The surface this antibody covered on its target, a Novel toxin 16 domain-containing protein from Bradyrhizobium sp., combined charged and polar stretches of helix with a loop rich in proline and arginine.

The target sequence: MVAVQQCSDAVKNFLQNNVNQICKPYPRRCRPGDSCQSMDDRIVQFSQCANARKTIDDVCFGGGDYGHQIAYTSARQDAAICVGLTPTAHRHDDS

The starting antibody Fv: VH: EVQLVESGGGLVKPGGSLRLSCAASGYTLSNYGIHWVRQAPGKGLEWIGYISAGTGKTHYNEKFKTRFTISVDKAKNSAYLQMNSLRAEDTAVYYCTRDDDYNNALAYWGQGTLVTVSS VL: DIQMTQSPSSLSASVGDRVTITCRASEDVYYKLAWYQQKPGKVPKLLIYDADTLETGVPSRFSGTGSGTDYTLTISSLQPEDVATYFCQQSDEFPLTFGQGTKLEIK

The two are predicted to dock like this:
């Protein structure tokens, strides 16, 4: 269901631009065989993307916009896939 | 209302160059991505590439990467497709499109501009 | 690159029929799939995004479903104005790729 916009157009445009810059240029999720650095970078990007999706939904739609809710969930799942593929030894923070 | 208008198509000889324009109205170009898609006569849709107008980041279908360049002019609220070293198989209607709020689904389409590459 | 294969390439059906068009991706696209309608002589129009979500203004007779590599567009009761070519498109990975299209005609 599409919720009513509860924020100004200026705020919506700013938050949507953050989504568009963070999420849309990097849609590819992790796959077996990706490098450890690539997986770490994607975990960060998908986590930032999920935060951007949740922020615009909460601020502008009261958490009720179906499209942003699905996109939020997808970004969280994408990050989890990358975490699940990362070898345990590679998760050291001294990289 | 969001509108996209392509222009600059026409007849060009093989090996030639052409620049297509996409004038955007009803929104600020730098807030969204612009995609270029083409359709040869009687054929399907083929994605050419994408530019994030806000960051300038581009992605290209490798098929076109050496010959085609996507750019934006924020002051004119316009995007461009520069096509070089054109071949007969580049004959197509070229569309500019804008992505949606959620994913890279192509929610808005221009009317298209025809490019014909023929001697 | 993720290759998208539509089936069938063409079909004819009668007004009122239930029509099903399928799209298979060469790898999982995780619901990041859109459907487009292109009526003769017109530009493509987005029908469905995220596999199952109707774009604003699209008639409710259109629906989408699927997961993984297999996605389906359904028209529950075909209308004369639904004569068009239908395309699927994945947006999980650049380059974005389209299916080859399915041409739908009325008998």
């Amino acid at each position: 269901m599409v919720a009513v916009q509860q924020c100004s157009d200026a705020v919506k445009n700013f938050l949507q631009n953050n989504v568009n810059q963070i999420c849309k240029p990097y849609p590819r999720r992790c796959r077996p065989g990706d490098s450890c650095q690539s997986m770490d970078d994607r975990i960060v990007q998908f986590s930032q993307c999920a935060n951007a999706r949740k922020t615009i939904d909460d601020v502008c739609f009261g958490g009720g916009d179906y499209g942003h809710q699905i996109a939020y969930t997808s970004a969280r799942q994408d990050a989890a896939i990358c975490v699940g593929l990362t070898p345990t030894a590679h998760r050291h923070d001294d990289s | 209302e969001v509108q996209l208008v392509e222009s600059g198509g026409g007849l060009v000889k093989p090996g030639g160059s052409l620049r297509l324009s996409c004038a955007a109205s009803g929104y600020t170009l730098s807030n969204y991505g612009i995609h270029w898609v083409r359709q040869a006569p009687g054929k399907g849709l083929e994605w050419i590439g994408y530019i994030s107008a806000g960051t300038g980041k581009t992605h290209y279908n490798e098929k076109f990467k050496t010959r085609f360049t996507i750019s934006v002019d924020k002051a004119k609220n316009s995007a461009y497709l520069q096509m070089n070293s054109l071949r007969a198989e580049d004959t197509a209607v070229y569309y500019c499109t804008r992505d949606d709020d959620y994913n890279n689904a192509l929610a808005y389409w221009g009317q298209g501009t025809l490019v014909t590459v023929s001697s | 690159d993720i290759q998208m294969t539509q089936s069938p390439s063409s079909l004819s059906a009668s007004v009122g029929d239930r029509v099903t068009i399928t799209c298979r991706a060469s790898e999982d696209v995780y619901y990041k799939l859109a459907w487009y309608q292109q009526k003769p002589g017109k530009v493509p129009k987005l029908l469905i995004y995220d596999a199952d979500t109707l774009e604003t203004g699209v008639p409710s007779r259109f629906s989408g479903t699927g997961s993984g590599t297999d996605y389906t567009l359904t028209i529950s009761s075909l209308q004369p104005e639904d004569v068009a070519t239908y395309f699927c498109q994945q947006s999980d990975e650049f380059p974005l790729t389209f299916g080859q299209g399915t041409k739908l005609e009325i008998k």

Residues are numbered sequentially along each chain. At the outset, the heavy-chain CDR3 loop reached target Lys12, Lys24, Arg53 and the region around His68, while acidic light-chain residues met target Arg29 and Arg31. However plausible, all the structures and binding effects described here were computed rather than measured.

## Candidate 1: heavy-chain 100 and 103

All told, the variant with heavy-chain p.Asp100Asn and p.Asn103Ser was predicted to bind more strongly than the starting design. Position 100 kept its backbone hydrogen bond to target Lys24, and position 103 still only grazed target Lys24 and Arg53. Nearby, heavy-chain Asn104 gained packing against Lys24.

Removing a charge and shortening a side chain may have helped the loop settle, though neither replacement was tested alone. Both were carried into the template, the best design so far, on which new candidates were built and judged.

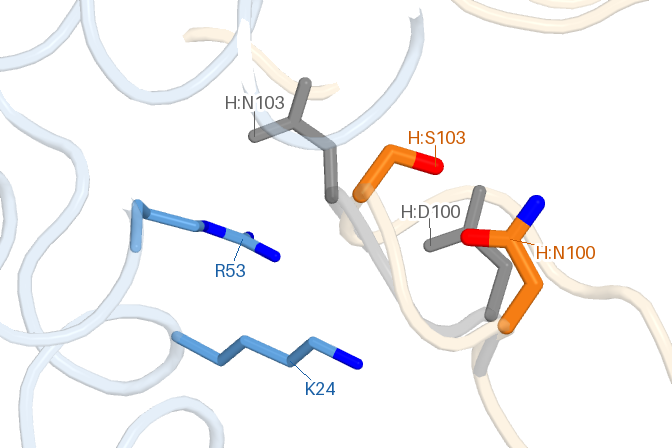
Heavy-chain p.Asp100Asn and p.Asn103Ser beside target Lys24 and Arg53, with old side chains gray, new ones orange and target residues blue. Only one of the repeated predictions is pictured each time, with dashes for its possible hydrogen bonds; the text goes by what most predictions agree on, which may be fewer bonds.

## Candidate 2: heavy-chain 100 and light-chain 92

Relative to the template, heavy-chain p.Asn100Tyr with light-chain p.Asp92Trp was predicted to be highly detrimental to binding. Asn100 had hydrogen-bonded through its backbone to target Lys24, and Asp92 had formed a salt bridge with target Arg29. The variant could not be placed reliably, so crowding by the large rings and loss of the charge pair were only possible explanations.

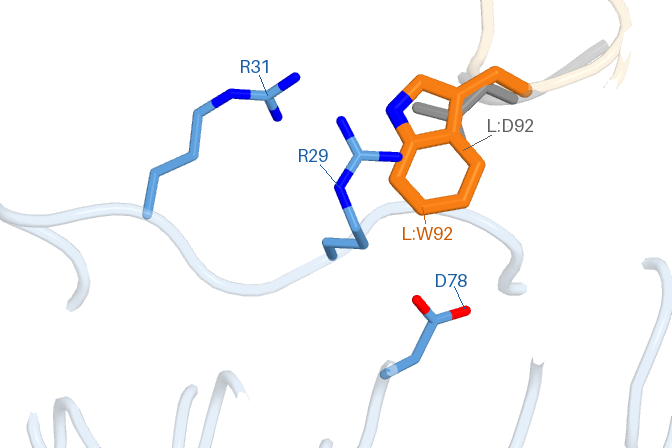
Light-chain p.Asp92Trp laid onto the earlier design's pose, with target Arg29, Arg31 and Asp78.

## Candidate 3: heavy-chain 100 and 101

The computed verdict on heavy-chain p.Asn100Tyr with p.Asp101Arg was strongly affinity-reducing. Asp101 had paired with target Lys12 and made backbone hydrogen bonds to target Gln16 and Arg53. Arginine would bring a positive charge toward that lysine, but no trustworthy structure emerged. Tyr100, shared with the previous candidate, could also have been responsible.

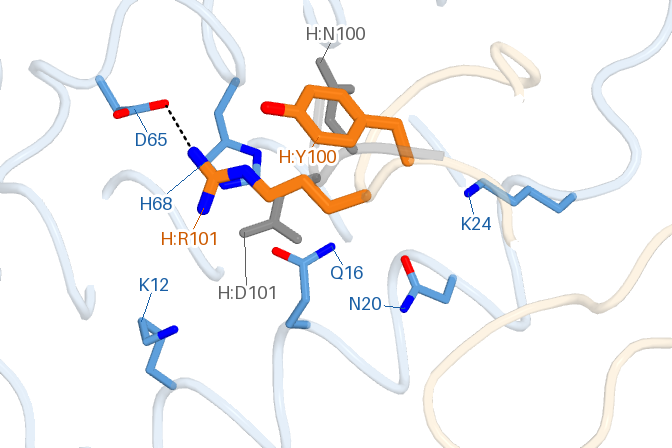
Heavy-chain p.Asn100Tyr and p.Asp101Arg with target Lys12, Gln16, Asn20, Lys24, Asp65 and His68.

## Candidate 4: heavy-chain 104

With heavy-chain p.Asn104Phe in place, the antibody was expected to bind much as before. Asparagine had packed against target Lys24 and hydrogen-bonded to its backbone. Phenylalanine gave up that bond but lay against target Lys24, Tyr26 and Pro27, while light-chain Phe94 lost its packing with target Pro25. Gains and losses apparently cancelled, and the template was retained.

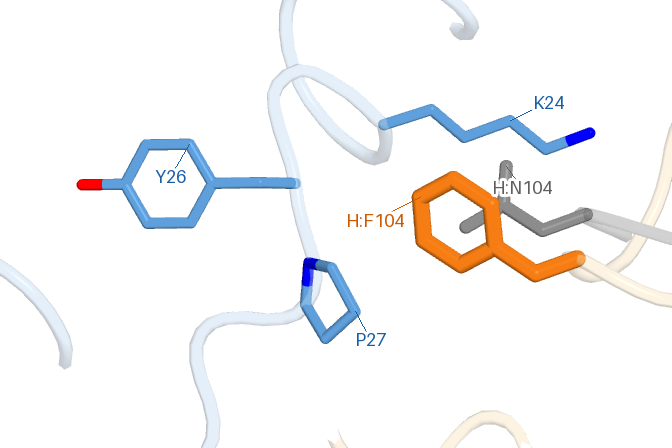
Heavy-chain p.Asn104Phe with target Lys24, Tyr26 and Pro27.

## Candidate 5: heavy-chain 54 and light-chain 30

Overall, the variant carrying heavy-chain p.Gly54Glu and light-chain p.Tyr30Asp was predicted to bind far more weakly. Glu54 pressed against target Gln21, which glycine had hardly reached, but Asp30 kept little of the tyrosine's contact with target Arg29.

The antibody also shifted: heavy-chain Thr55 stopped packing against Gln21, and heavy-chain Asn104 left target Lys24 to bond with the backbone of Tyr26. Either replacement could have prompted the rearrangement.

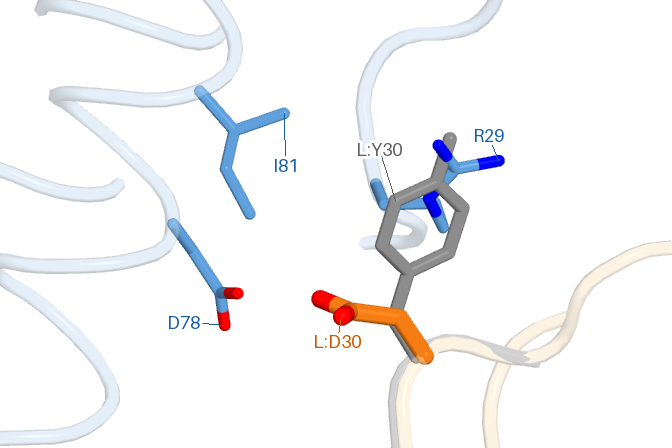
Light-chain p.Tyr30Asp with target Arg29, Asp78 and Ile81, the old binder laid onto the new pose.

## Candidate 6: heavy-chain 102 and light-chain 30

Heavy-chain p.Tyr102Val with light-chain p.Tyr30Lys was modelled as detrimental to binding relative to the template. Valine still touched target Gly67 and His68, but lost the tyrosine's contacts with target Asp65 and its backbone hydrogen bond to Arg53.

Lys30 formed a salt bridge with target Asp78 and rested against Ile81, yet put a positive charge beside target Arg29, where tyrosine had packed. Both the missing bonds and this repulsion may have contributed.

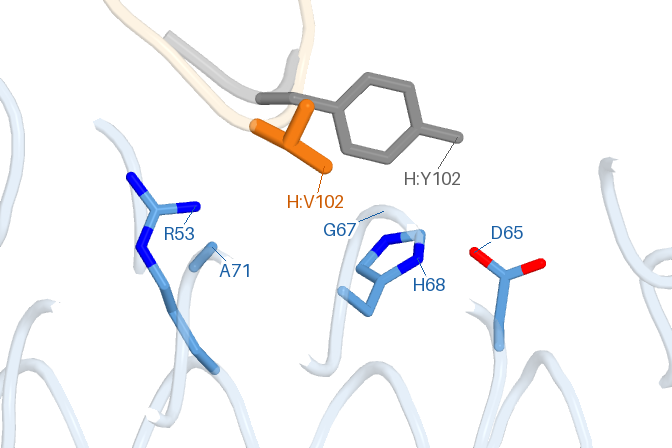
Heavy-chain p.Tyr102Val with target Arg53, Asp65, Gly67, His68 and Ala71.

## Candidate 7: heavy-chain 30 and 102

The prediction for heavy-chain p.Ser30Thr with p.Tyr102Met was roughly affinity-neutral. Thr30 lost serine's backbone hydrogen bond to target Gln21 and only brushed Asn17. Methionine gave up target Asp65 but preserved the packing against Gly67 and His68 and, unlike valine, the backbone bond to Arg53. This suggested that the aromatic ring and its hydroxyl were dispensable. Neither replacement was kept.

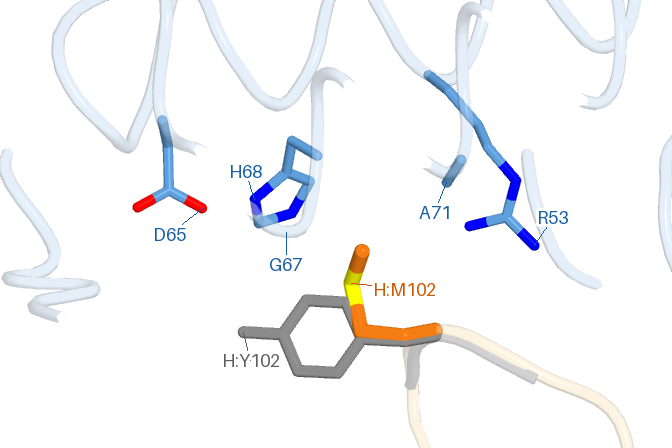
Heavy-chain p.Tyr102Met with target Arg53, Asp65, Gly67, His68 and Ala71.

## Candidate 8: light-chain 53

With light-chain p.Thr53Ile in place, the antibody was expected to bind more tightly. Threonine had made only glancing contact with target Tyr66, whereas isoleucine packed against both Tyr66 and Ile70.

The two side chains branch at the same carbon, but isoleucine is longer and has no hydroxyl, so it probably covered this hydrophobic patch better. The replacement joined the two earlier heavy-chain changes in the template.

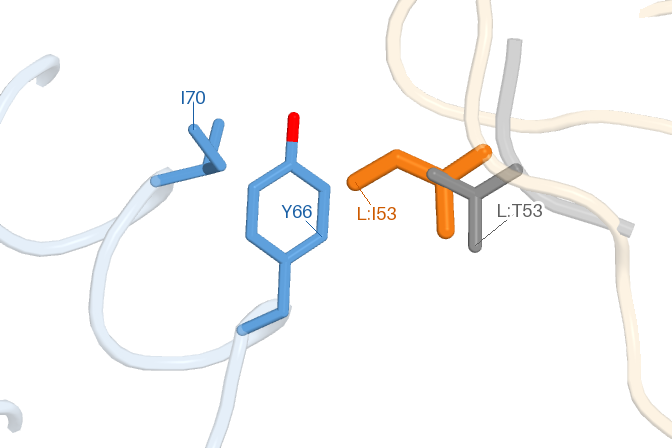
Light-chain p.Thr53Ile with target Tyr66 and Ile70.

## Candidate 9: heavy-chain 31

All told, the heavy-chain p.Asn31Glu variant was predicted to bind much more weakly. Position 31 kept its backbone hydrogen bond to target Asn20, but traded packing against Asn17 for packing and a backbone bond with Asn13.

The changes spread: heavy-chain Tyr32 lost its packing with Asn20, and heavy-chain His59 and Asn100 lost hydrogen bonds to target Pro25 and Lys24, respectively. New contacts, including a salt bridge from light-chain Glu27 to target Arg28, apparently could not compensate for accommodating the longer, charged side chain.

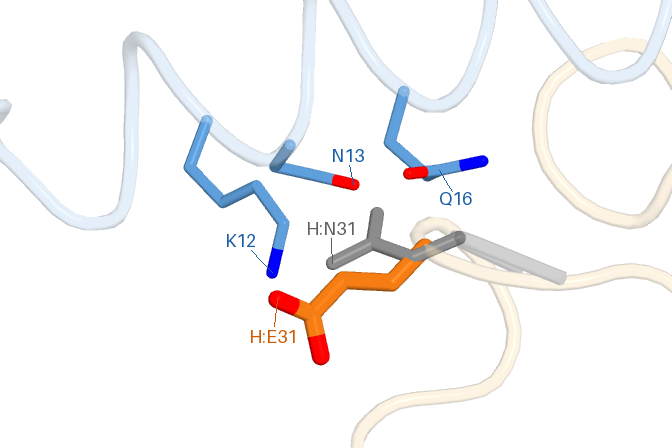
Heavy-chain p.Asn31Glu with target Lys12, Asn13 and Gln16, the old binder laid onto the new pose.

## Candidate 10: heavy-chain 55 and light-chain 29

Against the template, heavy-chain p.Thr55Ser with light-chain p.Val29Ile was computed to be about neutral for binding. Serine lost threonine's packing and backbone hydrogen bond with target Gln21, while light-chain position 29 made no lasting contact in either form. Heavy-chain Ala53 newly touched target Asn20, heavy-chain Lys57 bonded to target Tyr26, and light-chain Glu27 paired with target Arg29, perhaps offsetting the loss. The template stayed unchanged.

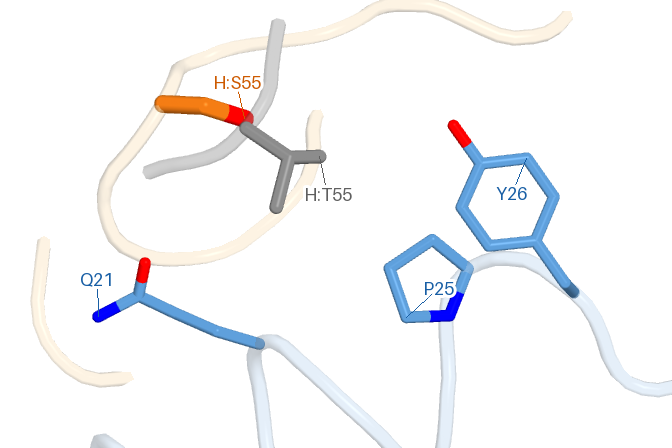
Heavy-chain p.Thr55Ser with target Gln21, Pro25 and Tyr26.

## Candidate 11: light-chain 29

The computed verdict on light-chain p.Val29Ile alone was essentially affinity-neutral. Valine had no persistent contact, and isoleucine merely skimmed target Arg29. The extra carbon probably covered too little of the target to matter, and it was not carried forward.

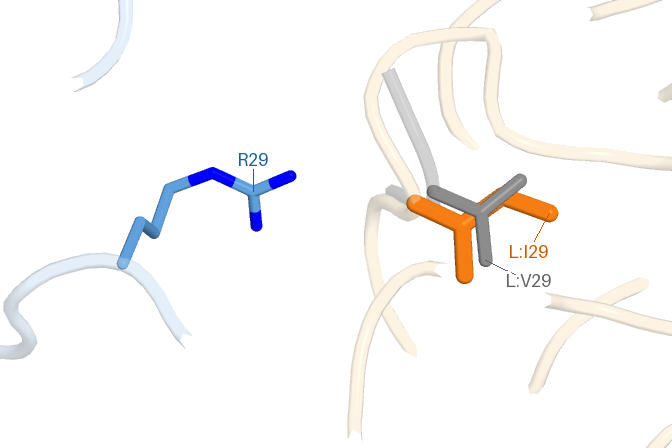
Light-chain p.Val29Ile with target Arg29.

## Candidate 12: heavy-chain 57 and 104

Once heavy-chain p.Lys57Ile and p.Asn104Phe were introduced, predicted binding remained about as before. Ile57 lay against target Pro25 and Tyr26 as lysine had, suggesting that this contact needed no charge. Phe104 again lacked the bond to the target Lys24 backbone, packing against Lys24 and Pro27, while light-chain Ile53 lost its contact with target Ile70. Neither replacement entered the template.

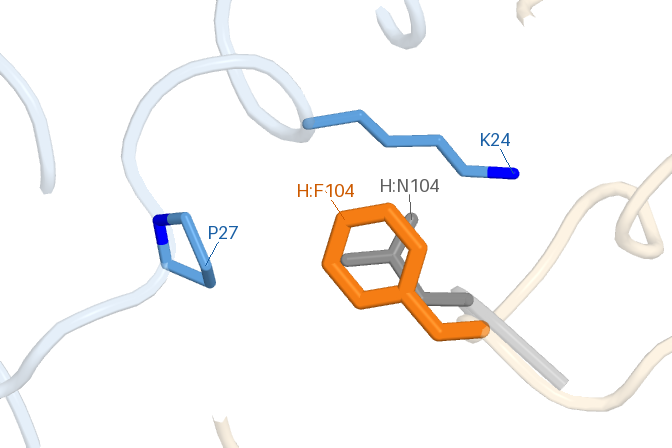
Heavy-chain p.Asn104Phe with target Lys24 and Pro27.

## Candidate 13: heavy-chain 102 and 104

Taken together, heavy-chain p.Tyr102Thr and p.Asn104Gly gave far weaker predicted binding. Like valine, Thr102 kept contact with target Gly67 and His68 but lost the bonds to Arg53 and Asp65. Gly104 surrendered asparagine's hold on target Lys24 and scarcely reached Tyr26, and other contacts along that target loop rearranged.

Branching close to the backbone may suit position 102 poorly, and glycine may have loosened the antibody loop, but their effects could not be separated.

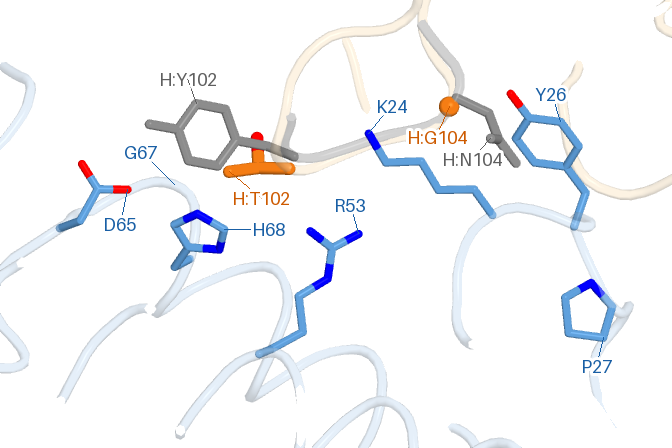
Heavy-chain p.Tyr102Thr and p.Asn104Gly with target Lys24, Tyr26, Pro27, Arg53, Asp65, Gly67 and His68.

## Candidate 14: heavy-chain 29

Heavy-chain p.Leu29Phe was predicted to be close to neutral for binding relative to the template. Neither side chain consistently reached the target. Indirectly, heavy-chain Asn31 gained a hydrogen bond to the backbone of target Asn13, while heavy-chain Thr55 lost packing against target Gln21, apparently an even trade. Leucine stayed.

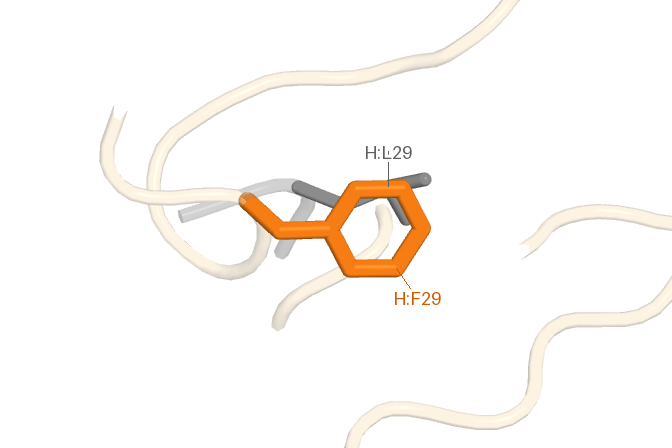
Heavy-chain p.Leu29Phe, with no target residue near enough to draw.

## Candidate 15: heavy-chain 32

The prediction for heavy-chain p.Tyr32Trp was approximately affinity-neutral. Tryptophan rested against target Gln16 and Asn20, just as tyrosine had. Either aromatic ring seemed able to cover these amide-bearing residues, and the larger one found no additional partner. The template kept tyrosine.

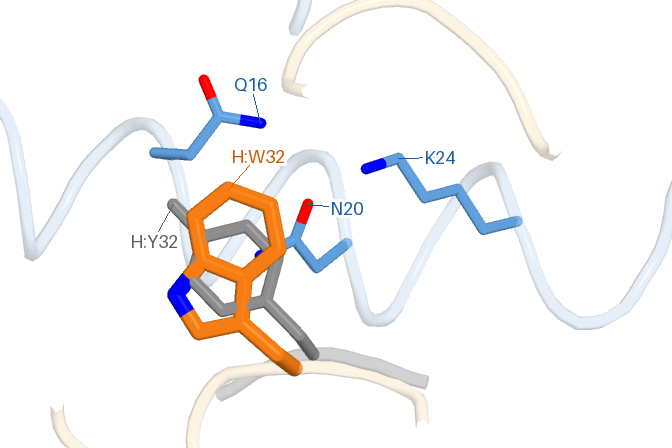
Heavy-chain p.Tyr32Trp with target Gln16, Asn20 and Lys24.

## Candidate 16: heavy-chain 55

With heavy-chain p.Thr55Ser introduced alone, the antibody was expected to bind about as before. Serine, which lacks threonine's methyl group, again lost most of the contact with target Gln21. A new hydrogen bond from heavy-chain Asn31 to target Asn17, plus packing of heavy-chain Ala53 against target Asn20, may have made up the difference. Threonine was retained.

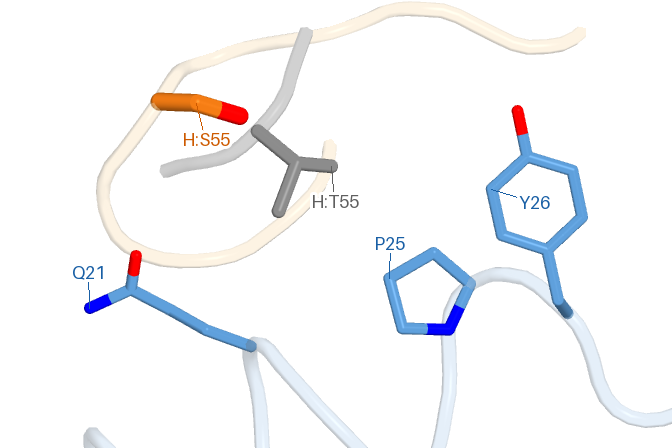
Heavy-chain p.Thr55Ser with target Gln21, Pro25 and Tyr26.

## Candidate 17: light-chain 30 and 52

On balance, the variant with light-chain p.Tyr30Pro and p.Asp52Glu was predicted to bind much like the template. Proline kept the tyrosine's packing against target Arg29 but not Ile81. Glu52 reached a hydrogen bond with target Tyr66 that the shorter aspartate had not made. One change may have offset the other, and neither was kept.

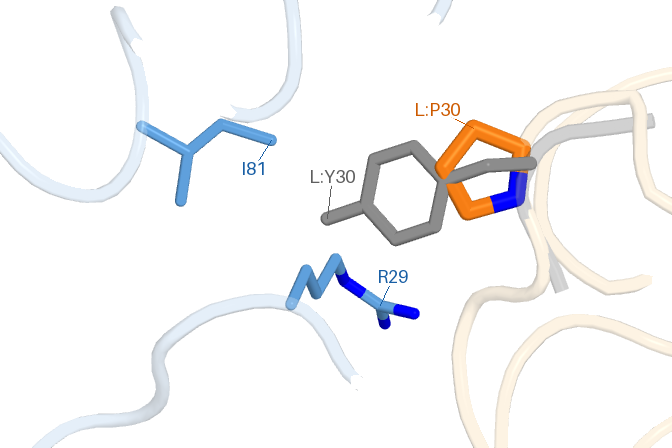
Light-chain p.Tyr30Pro with target Arg29 and Ile81.

## Candidate 18: heavy-chain 104

Relative to the template, heavy-chain p.Asn104Leu was modelled as about neutral for binding. Leucine could not reproduce asparagine's hydrogen bond to the target Lys24 backbone, but it nestled against Lys24 and Pro27. As with phenylalanine, nonpolar contact seemed to substitute for the bond without improving on it, and asparagine remained.

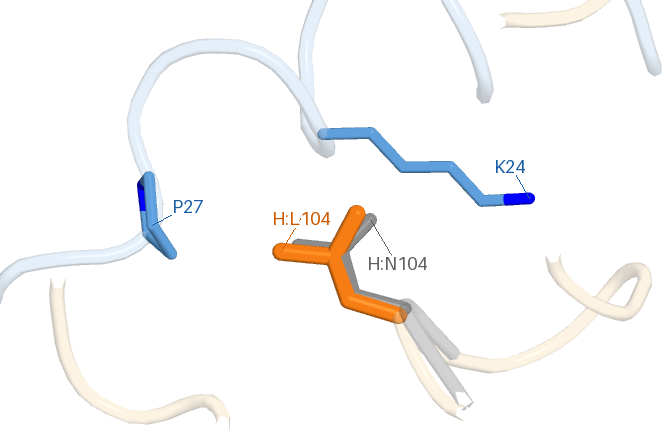
Heavy-chain p.Asn104Leu with target Lys24 and Pro27.

## The resulting design

The best design combined heavy-chain p.Asp100Asn and p.Asn103Ser with light-chain p.Thr53Ile. It was predicted to bind better than the starting antibody, and its interface was modelled with confidence.

Its sequence: VH: EVQLVESGGGLVKPGGSLRLSCAASGYTLSNYGIHWVRQAPGKGLEWIGYISAGTGKTHYNEKFKTRFTISVDKAKNSAYLQMNSLRAEDTAVYYCTRDNDYSNALAYWGQGTLVTVSS VL: DIQMTQSPSSLSASVGDRVTITCRASEDVYYKLAWYQQKPGKVPKLLIYDADILETGVPSRFSGTGSGTDYTLTISSLQPEDVATYFCQQSDEFPLTFGQGTKLEIK

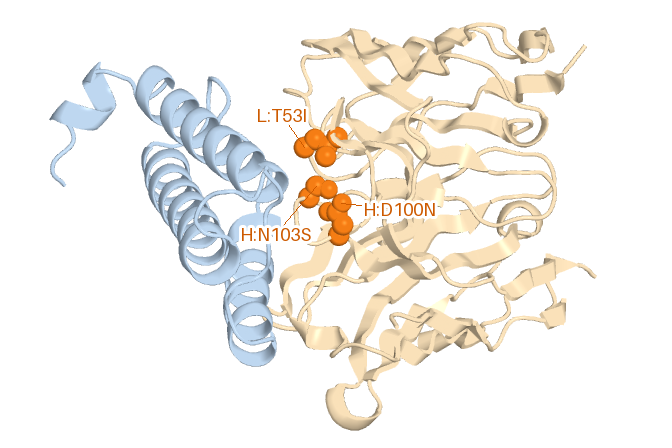
The whole final complex, with the target pale blue, the binder pale orange and side chains that differ from the start as orange spheres.

## What this target wanted from a binder

The predictions favored a heavy-chain CDR3 loop with acids at 99 and 101, facing target Lys24 and Lys12. They preferred the small, neutral pair Asn100 and Ser103, both of which bonded to Lys24 through their backbones in the final model. At heavy-chain 102, tyrosine or methionine preserved the backbone bond to target Arg53. Heavy-chain 104 accepted asparagine, leucine or phenylalanine against Lys24, and heavy-chain 32 accepted either aromatic residue tried.

On the light chain, the predictions favored hydrophobic isoleucine at 53 against target Tyr66 and Ile70, the only gain traced to a single replacement. Light-chain Glu27, Asp92 and Glu93 supplied negative charge for the target's arginine-rich loop, while Phe94 covered its prolines.

The clearest change to avoid was glutamate at heavy-chain 31, which sharply reduced predicted binding by itself. Other warnings came from paired replacements and were less certain: heavy-chain Glu54, Tyr100, Arg101, Val102, Thr102 and Gly104, and light-chain Trp92 or a charged residue at light-chain 30. Overall, the predictions favored keeping the charge pairs and backbone hydrogen bonds while adding nonpolar contact where the target offered a matching patch.